# Mutating a minibinder against Blastopirellula CheY

Target, the chemotaxis protein CheY from Blastopirellula (possibly a single domain of it): MTTANNESFAGTPVRPMRFLVIDDDRITRAILAEMLTPFGECDEAADADTGLRMILGANDDHKRYDVAFVDMIMPGSGGKDLLRALRSAEDEMGLAGSDGTKVVMITASRDSRSCVQAFMLGCESYVTKPFTSEQIESKLREIGTLAMA

Starting minibinder, 93 residues: SRRRRRLSREEREEFEREEKETLEKQKKVIESHPDLFPNFDASKIKTPEDLFDYLLDDVFPGDDDDSDERQKLLDLFFDMMRPVRLLYYRFLN

Backbone model:
């Protein structure tokens, strides 16, 4: 019999989280959404404007997304444009600081400059395509969404 | 609810204080890793924009595409700076 005082409960989410994946590539969106299934519910958006509206709408409904995964390069408005608009809107809504949606950028390239720019605009971290389930879980622990093992 | 410019004088002063404190913490992190952050001169960094310019011009110039060493530097940058990342860059539009 495993003991109830074992640390086996560490790293398991207490409540299902809410995720949003914003990426114009349908395959990448589907793969990431599937990888997130063990940790919570995942919504999807195919472009920056739709993703931004979904995040802000969720805030109004008190069903905030815990993490938004945002592709760096998308047709029209890119991920950095979305991040800038999101942080500005959050400030107007009084969600400054730790009350905002955590953002993880998705990049297909090793463009360190874009990642640094996104960090300074307010993202928490980034992942590079292709990614694995282990990398996504590790990232969620890194940014404080999952408890550390 | 919306905050159509609602910062009082005291709130602006507190925000500016927090911004300066955050910038100083960031400068200390960078100073403690001179092997990773070349040519850093803290005396030239007075505003968050000054720090942006240094990082983008000196540490992560725009043409690095494929270096594993640059990728490791980027990972270290995120790890080192995340604890001192704060609100000020929300206003650097």
């Amino acid at each position: 019999m495993t003991t109830a005082n074992n640390e086996s409960f560490a790293g398991t989410p207490v409540r299902p989280m809410r995720f949003l994946v914003i990426d114009d590539d349908r395959i990448t969106r589907a793969i990431l959404a599937e990888m997130l299934t063990p940790f919570g519910e995942c919504d999807e958006a195919a472009d920056a404007d739709t993703g931004l509206r979904m995040i802000l709408g969720a805030n109004d409904d008190h069903k905030r997304y815990d993490v938004a995964f945002v592709d760096m390069i998308m047709p029209g408005s890119g991920g950095k444009d979305l991040l800038r608009a999101l942080r500005s809107a959050e400030d107007e809504m009084g969600l400054a600081g730790s009350d905002g949606t955590k953002v993880v950028m998705i990049t297909a390239s090793r463009d360190s400059r874009s990642c640094v720019q996104a960090f300074m605009l307010g993202c928490e971290s980034y992942v590079t395509k292709p990614f694995t389930s282990e990398q996504i879980e590790s990232k969620l622990r890194e940014i404080g969404t999952l408890a550390m093992a | 609810s919306r905050r159509r410019r609602r910062l009082s004088r005291e709130e602006r002063e507190e925000f500016e204080r927090e911004e300066k404190e955050t910038l100083e913490k960031q400068k200390k992190v960078i100073e403690s890793h001179p092997d990773l952050f070349p040519n850093f001169d803290a005396s030239k960094i007075k505003t968050p924009e000054d720090l942006f310019d240094y990082l983008l011009d000196d540490v992560f110039p725009g043409d690095d595409d494929d270096s594993d060493e640059r990728q490791k530097l980027l990972d270290l940058f995120f790890d080192m700076m995340r604890p001192v990342r704060l609100l000020y860059y929300r206003f650097l539009n």

The site on the target spanned a helix bearing S112, R113, C115, V116, F119 and M120, the following loop through E124, and a strand bearing S125 and Y126. Target residues A96, G97 and E142 lay at its edges. The binder met this surface mainly with its second and third helices and the loop between them.

All structures and changes in binding came from computation, not from measurement. Each mutant was built from, and compared with, the parent sequence, meaning the best design up to that point. All mutations were in the binder.

## 1. P61D and R70Q

P61, in the binder's connecting loop, only grazed target R113, and R70, in helix 3, only grazed target S112. The double mutant ranked better and became the parent sequence.

D61 remained marginal, but Q70 formed a hydrogen bond with S112. Farther along, binder R85 gained hydrogen bonds to the backbone of target F119 and C123. Removing a positive charge and adding a negative one may have suited the neighborhood of target R113, though neither mutation could be credited alone.

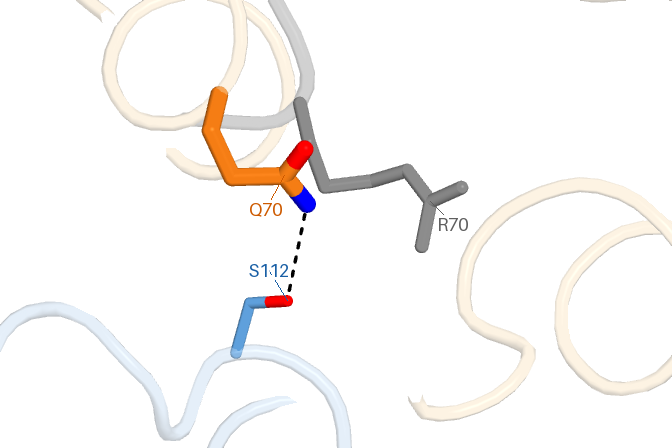
R70Q beside target S112, with the old side chain in gray, the new one in orange and the target in blue. In every panel, a dashed line is a polar contact in that particular model; the text counts only contacts that most of the models share.

## 2. L56Y and F60W

L56, in helix 2, lay against target R113, V116 and M120, and F60, in the loop, against S112 and V116. Both made backbone hydrogen bonds with R113. Computed binding went down, and the pair was dropped.

Y56 kept only V116, while W60 kept S112 and V116 but lost its hydrogen bond. Binder D64 also lost its hydrogen bonds to target D111 and S112. The extra bulk may have pushed the loop off the start of the target helix.

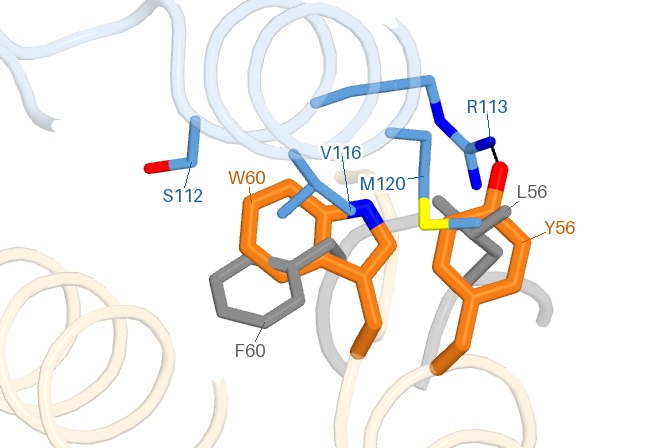
L56Y and F60W with target S112, R113, V116 and M120.

## 3. F60Y and R85Y

F60 covered target S112 and V116. R85, in helix 3, touched target F119 and G122 and hydrogen-bonded to the backbone of F119 and C123. This mutant ranked far worse and was discarded.

The complex could not be modelled reliably, so no new contacts could be read. A hydroxyl at 60 might have been awkward to bury, or a rigid ring at 85 unable to reach the target backbone.

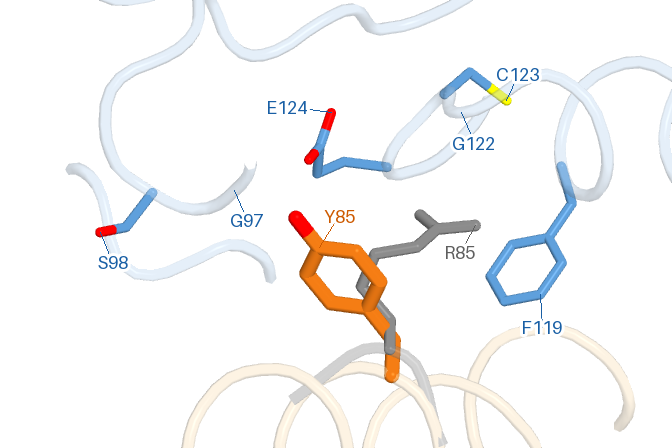
R85Y with target G97, S98, F119, G122, C123 and E124.

## 4. Q70S

Q70 hydrogen-bonded to target S112. Shortening it to serine was predicted to be neutral, and Q70 stayed.

S70 made only a glancing contact with S112. The glutamine's hydrogen bond therefore seemed to be worth little, perhaps because water could replace it.

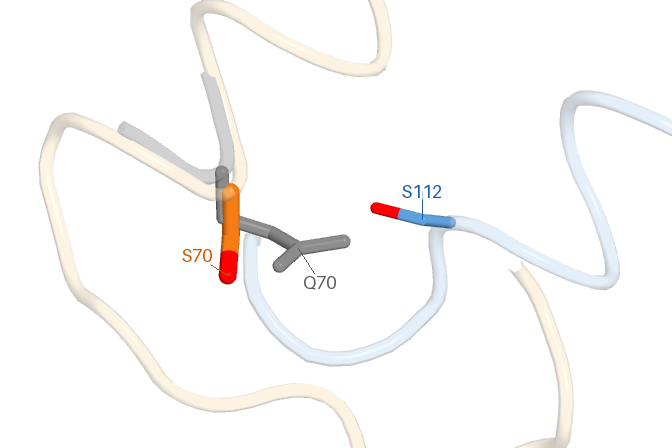
Q70S next to target S112.

## 5. F77L

F77, in helix 3, bridged target V116 and F119. With leucine there, predicted affinity fell sharply, and the mutation was rejected.

L77 reached V116 but not F119. The binder shifted on the target, and its D64 lost the hydrogen bonds to target D111 and S112. Leucine preserved the hydrophobic character but was apparently too small to span both residues and keep the binder in place.

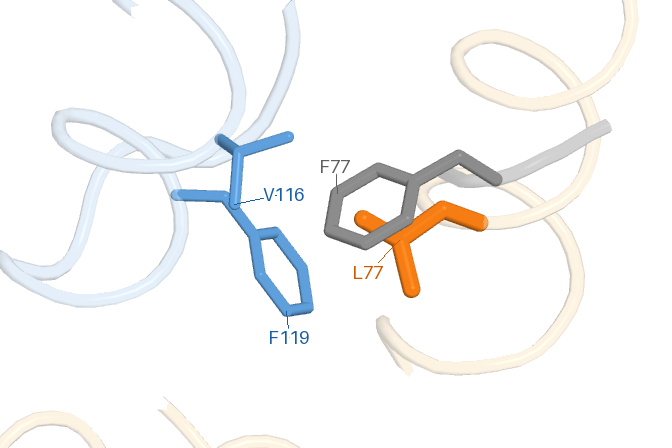
F77L with target V116 and F119.

## 6. D61N and M81E

D61 brushed target R113, and M81, in helix 3, rested on target F119. The mutant underperformed badly in silico and was not kept.

N61 still brushed R113, whereas E81 had no lasting contact with the target. The binding position changed, and binder D64 lost contacts with target R110, D111 and S112, while binder D66 picked up hydrogen bonds to R110 and S112. A carboxylate is costly to bury against an aromatic ring, making M81E the likelier cause, although the lost charge at 61 could have contributed.

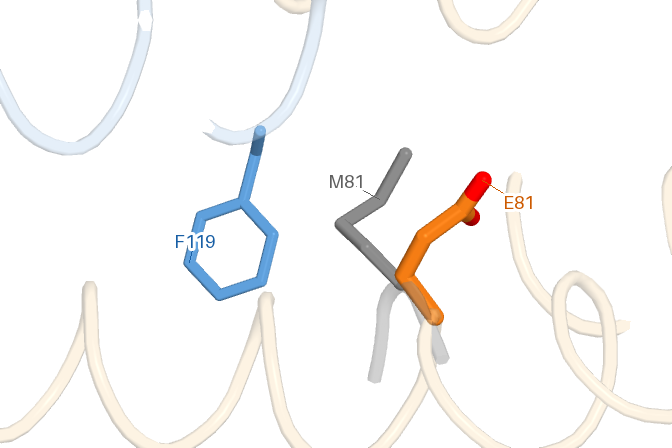
M81E beside target F119.

## 7. D35H and F52Y

D35 sat in a loop with no consistent target contact, while F52, in helix 2, lay against target F119 and M120. Computed binding went up, and both mutations entered the parent sequence.

H35 stayed clear of the target, and Y52 touched the same residues as F52. At the binder's C-terminus, N93 gained a hydrogen bond to target S98. The contacts at the mutated positions did not explain the gain.

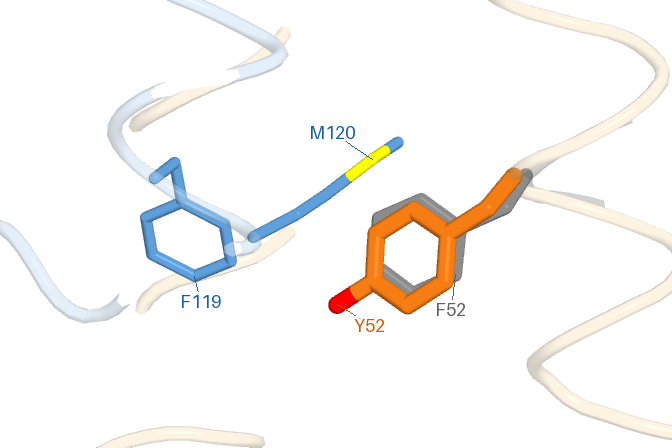
F52Y with target F119 and M120.

## 8. F78W and Y88I

F78, in helix 3, was surrounded by target C115, F119, C123, E124, S125 and Y126. Y88, later in that helix, had no regular partner on the target. The pair was predicted to be deleterious and was set aside.

W78 touched the same residues, and I88 stayed out of the interface. Binder N93 lost its hydrogen bond to target S98. The larger indole may have crowded the hollow between the target's helix and strand, or the β-branched isoleucine may have weakened the binder's helix.

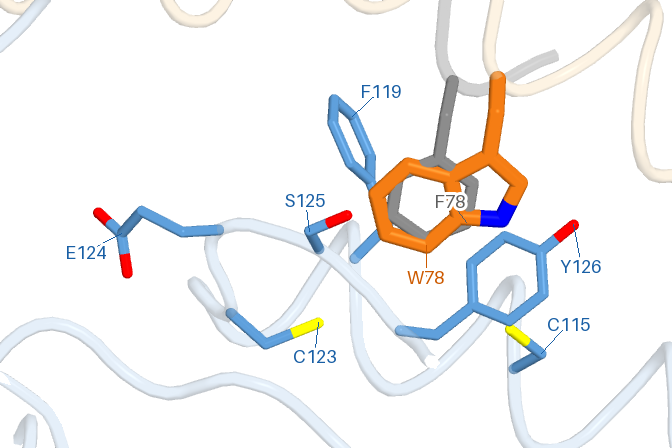
F78W among target C115, F119, C123, E124, S125 and Y126.

## 9. F60L and L74F

F60 lay over target S112 and V116, and L74, in helix 3, fitted against S112, C115 and Y126. Exchanging their side chains gave a mutant that ranked far worse, leaving the parent sequence unchanged.

No dependable binding arrangement emerged. The swap preserved overall composition, so shape probably mattered more than total hydrophobicity here. Every mutant that replaced F60 had fared worse, but each also carried a second mutation.

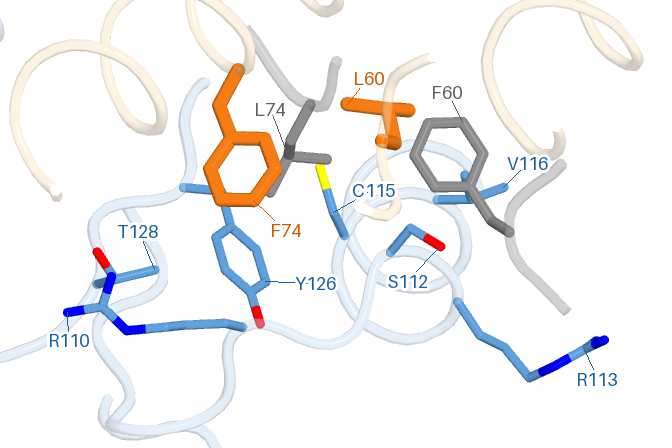
L74F and F60L with target R110, S112, R113, C115, V116, Y126 and T128.

## 10. R82K

R82, in helix 3, touched target E142 and formed a salt bridge with it. Predicted affinity held about level with lysine, and arginine was retained.

K82 kept the positive charge but scarcely reached E142. This peripheral salt bridge apparently added little, as is common for ion pairs exposed to water.

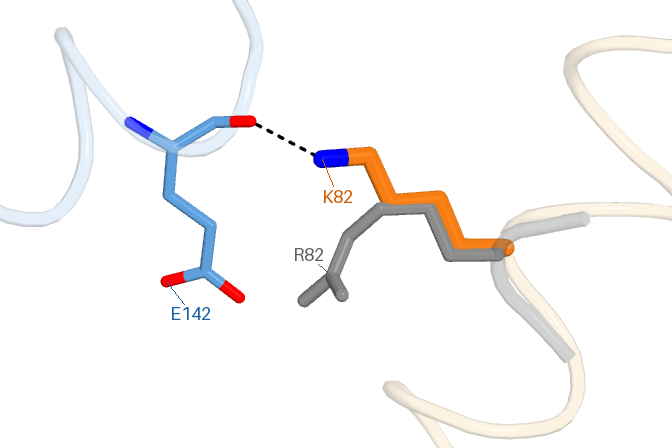
R82K near target E142.

## 11. R2Y and F78L

R2, near the binder's N-terminus, skimmed target G94, while F78 filled the hollow between the target's helix and strand. Computed binding went down steeply, and neither mutation was kept.

Y2 only skimmed target D91 and E92. L78 retained F119, S125 and Y126 but lost C115, C123 and E124. Since position 2 hardly took part in the interface, an underfilled hollow was the more plausible explanation.

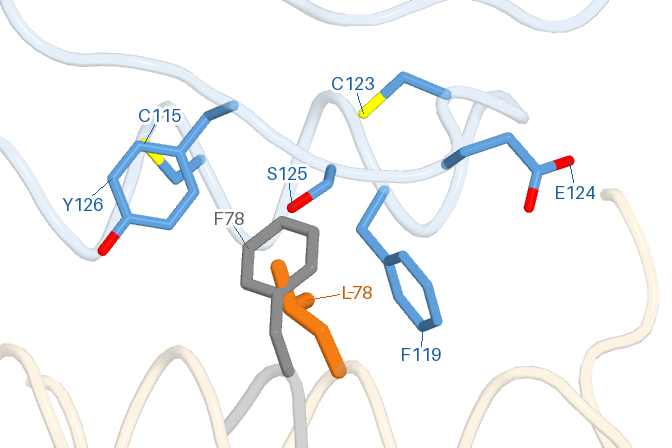
F78L among target C115, F119, C123, E124, S125 and Y126.

## 12. S1T

S1, the binder's first residue, had no persistent contact with the target. The threonine mutant ranked about the same and was not adopted.

T1 did not engage the target either, so its extra methyl group presumably had nothing to act on.

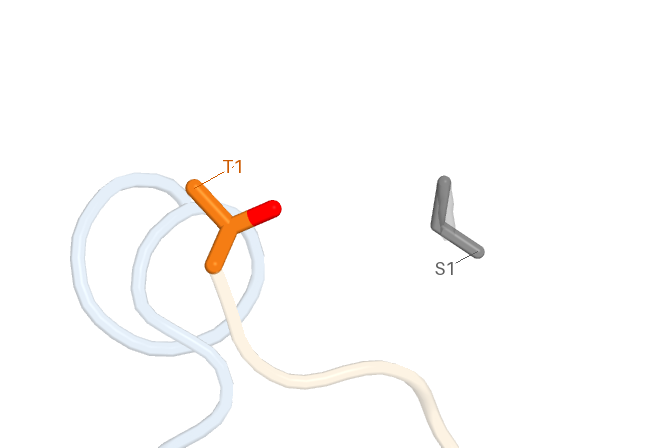
S1T, with the old binder laid onto the new pose and no target residue near enough to draw.

## 13. R85Q

R85 leaned on target F119, hydrogen-bonded to the backbone of F119 and C123, and formed a salt bridge with E124. The glutamine mutant outperformed the parent sequence in silico and replaced it.

Q85 kept the F119 packing and the C123 hydrogen bond, but gave up the salt bridge and the other hydrogen bond. Fewer interactions thus accompanied a better prediction. A shorter, neutral amide may have satisfied the target backbone without the cost of partly burying a charge.

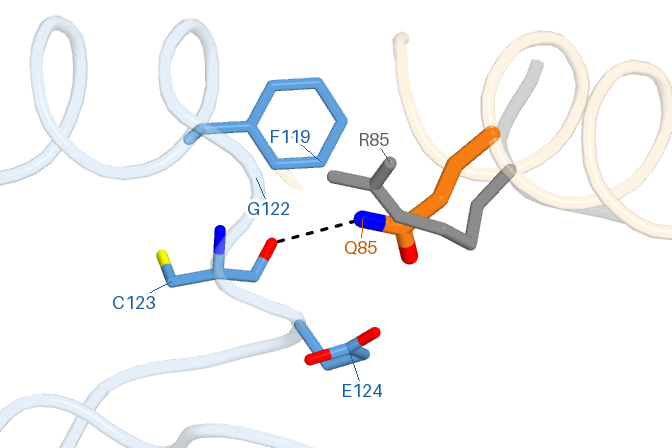
R85Q with target F119, G122, C123 and E124.

## 14. F77W and Y89F

F77 spanned target V116 and F119. Y89, late in helix 3, lay along target G97 and S98 and hydrogen-bonded to E124. Predicted affinity fell by a wide margin, and the pair was rejected.

W77 still touched V116 and F119, but neighboring binder F78 lost contact with target E124. F89, lacking the hydroxyl, lost the E124 hydrogen bond as well as the S98 contact. Crowding at 77, the missing hydroxyl at 89, or both could have been responsible.

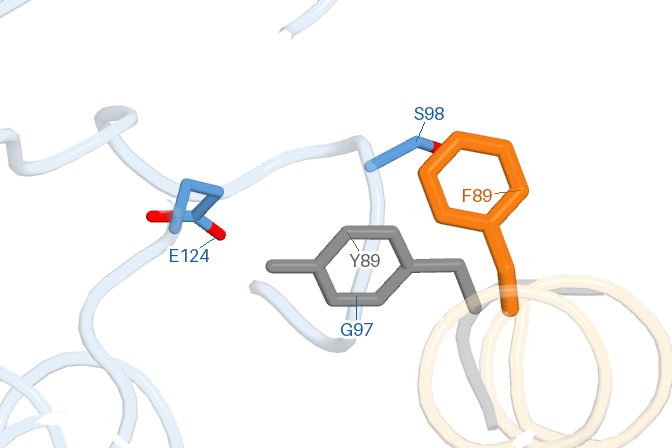
Y89F with target G97, S98 and E124.

## 15. G62T and Y89R

G62, in the connecting loop, lightly touched target R113, and Y89 linked target G97 and S98 with E124. This mutant ranked worse, so the parent sequence stood.

T62 had no stable target contact. R89 kept G97 and made a salt bridge with E124 and a hydrogen bond to the G122 backbone, but it lost S98 and brought its positive charge close to target R87. Binder F60 also lost its packing against target R113, and N93 its hydrogen bond to S98. Charge repulsion, or a loop strained by the loss of glycine, may have outweighed the new bonds.

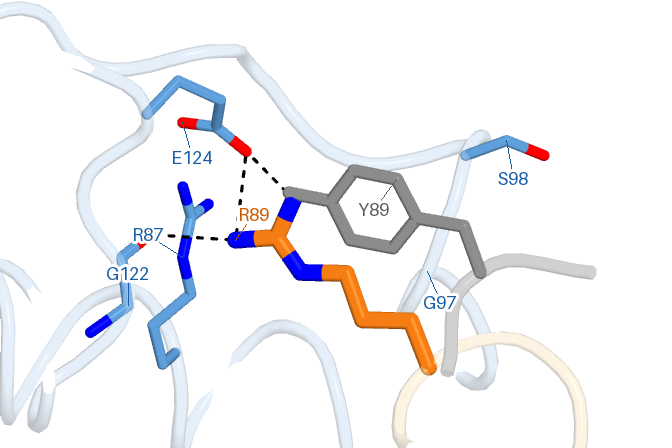
Y89R with target R87, G97, S98, G122 and E124.

## The resulting design

The best design was mutant 13, carrying D35H, F52Y, P61D, R70Q and R85Q. It ranked far better than the start, and its interface was modelled with confidence.

Final sequence: SRRRRRLSREEREEFEREEKETLEKQKKVIESHPHLFPNFDASKIKTPEDLYDYLLDDVFDGDDDDSDEQQKLLDLFFDMMRPVQLLYYRFLN

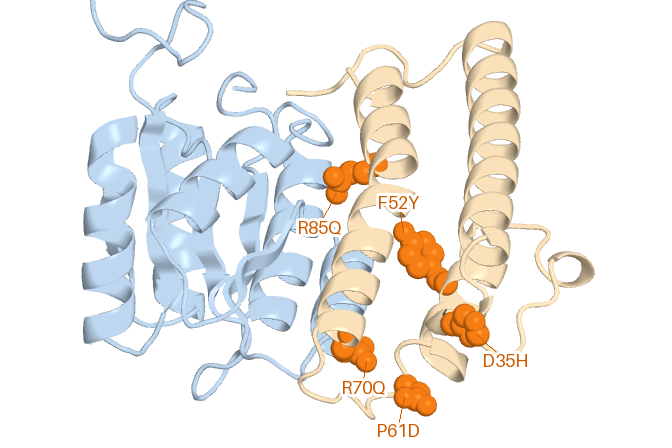
The final complex, with the target in pale blue, the binder in pale orange and the side chains changed from the start as orange spheres.

## What the target wanted from a binder

The predictions favored a closely fitted hydrophobic core: binder L56, F60 and L74 around the start of the target helix, F77 across target V116 and F119, M81 on F119, and F78 between the helix and the strand. An aromatic residue at binder position 52 covered target M120. The evidence was most direct for F77, since the other core positions were only mutated in pairs.

Around that core, the favored models placed polar groups on the binder. D64 and D66 engaged target R110 to S112, Q71 and D75 hydrogen-bonded to target Y126, and N93 to target S98, though none of these was mutated. Glutamine was preferred to arginine at 85, facing the target backbone at C123, and Y89 combined a flat ring with a hydroxyl for target E124. Binder positions 70 and 82 tolerated the polar substitutions tried.

The predictions argued against shrinking or enlarging the core side chains, placing an acid against target F119, or bringing a positive charge near target R87. Salt bridges at the rim appeared to count for less than the fit of the core.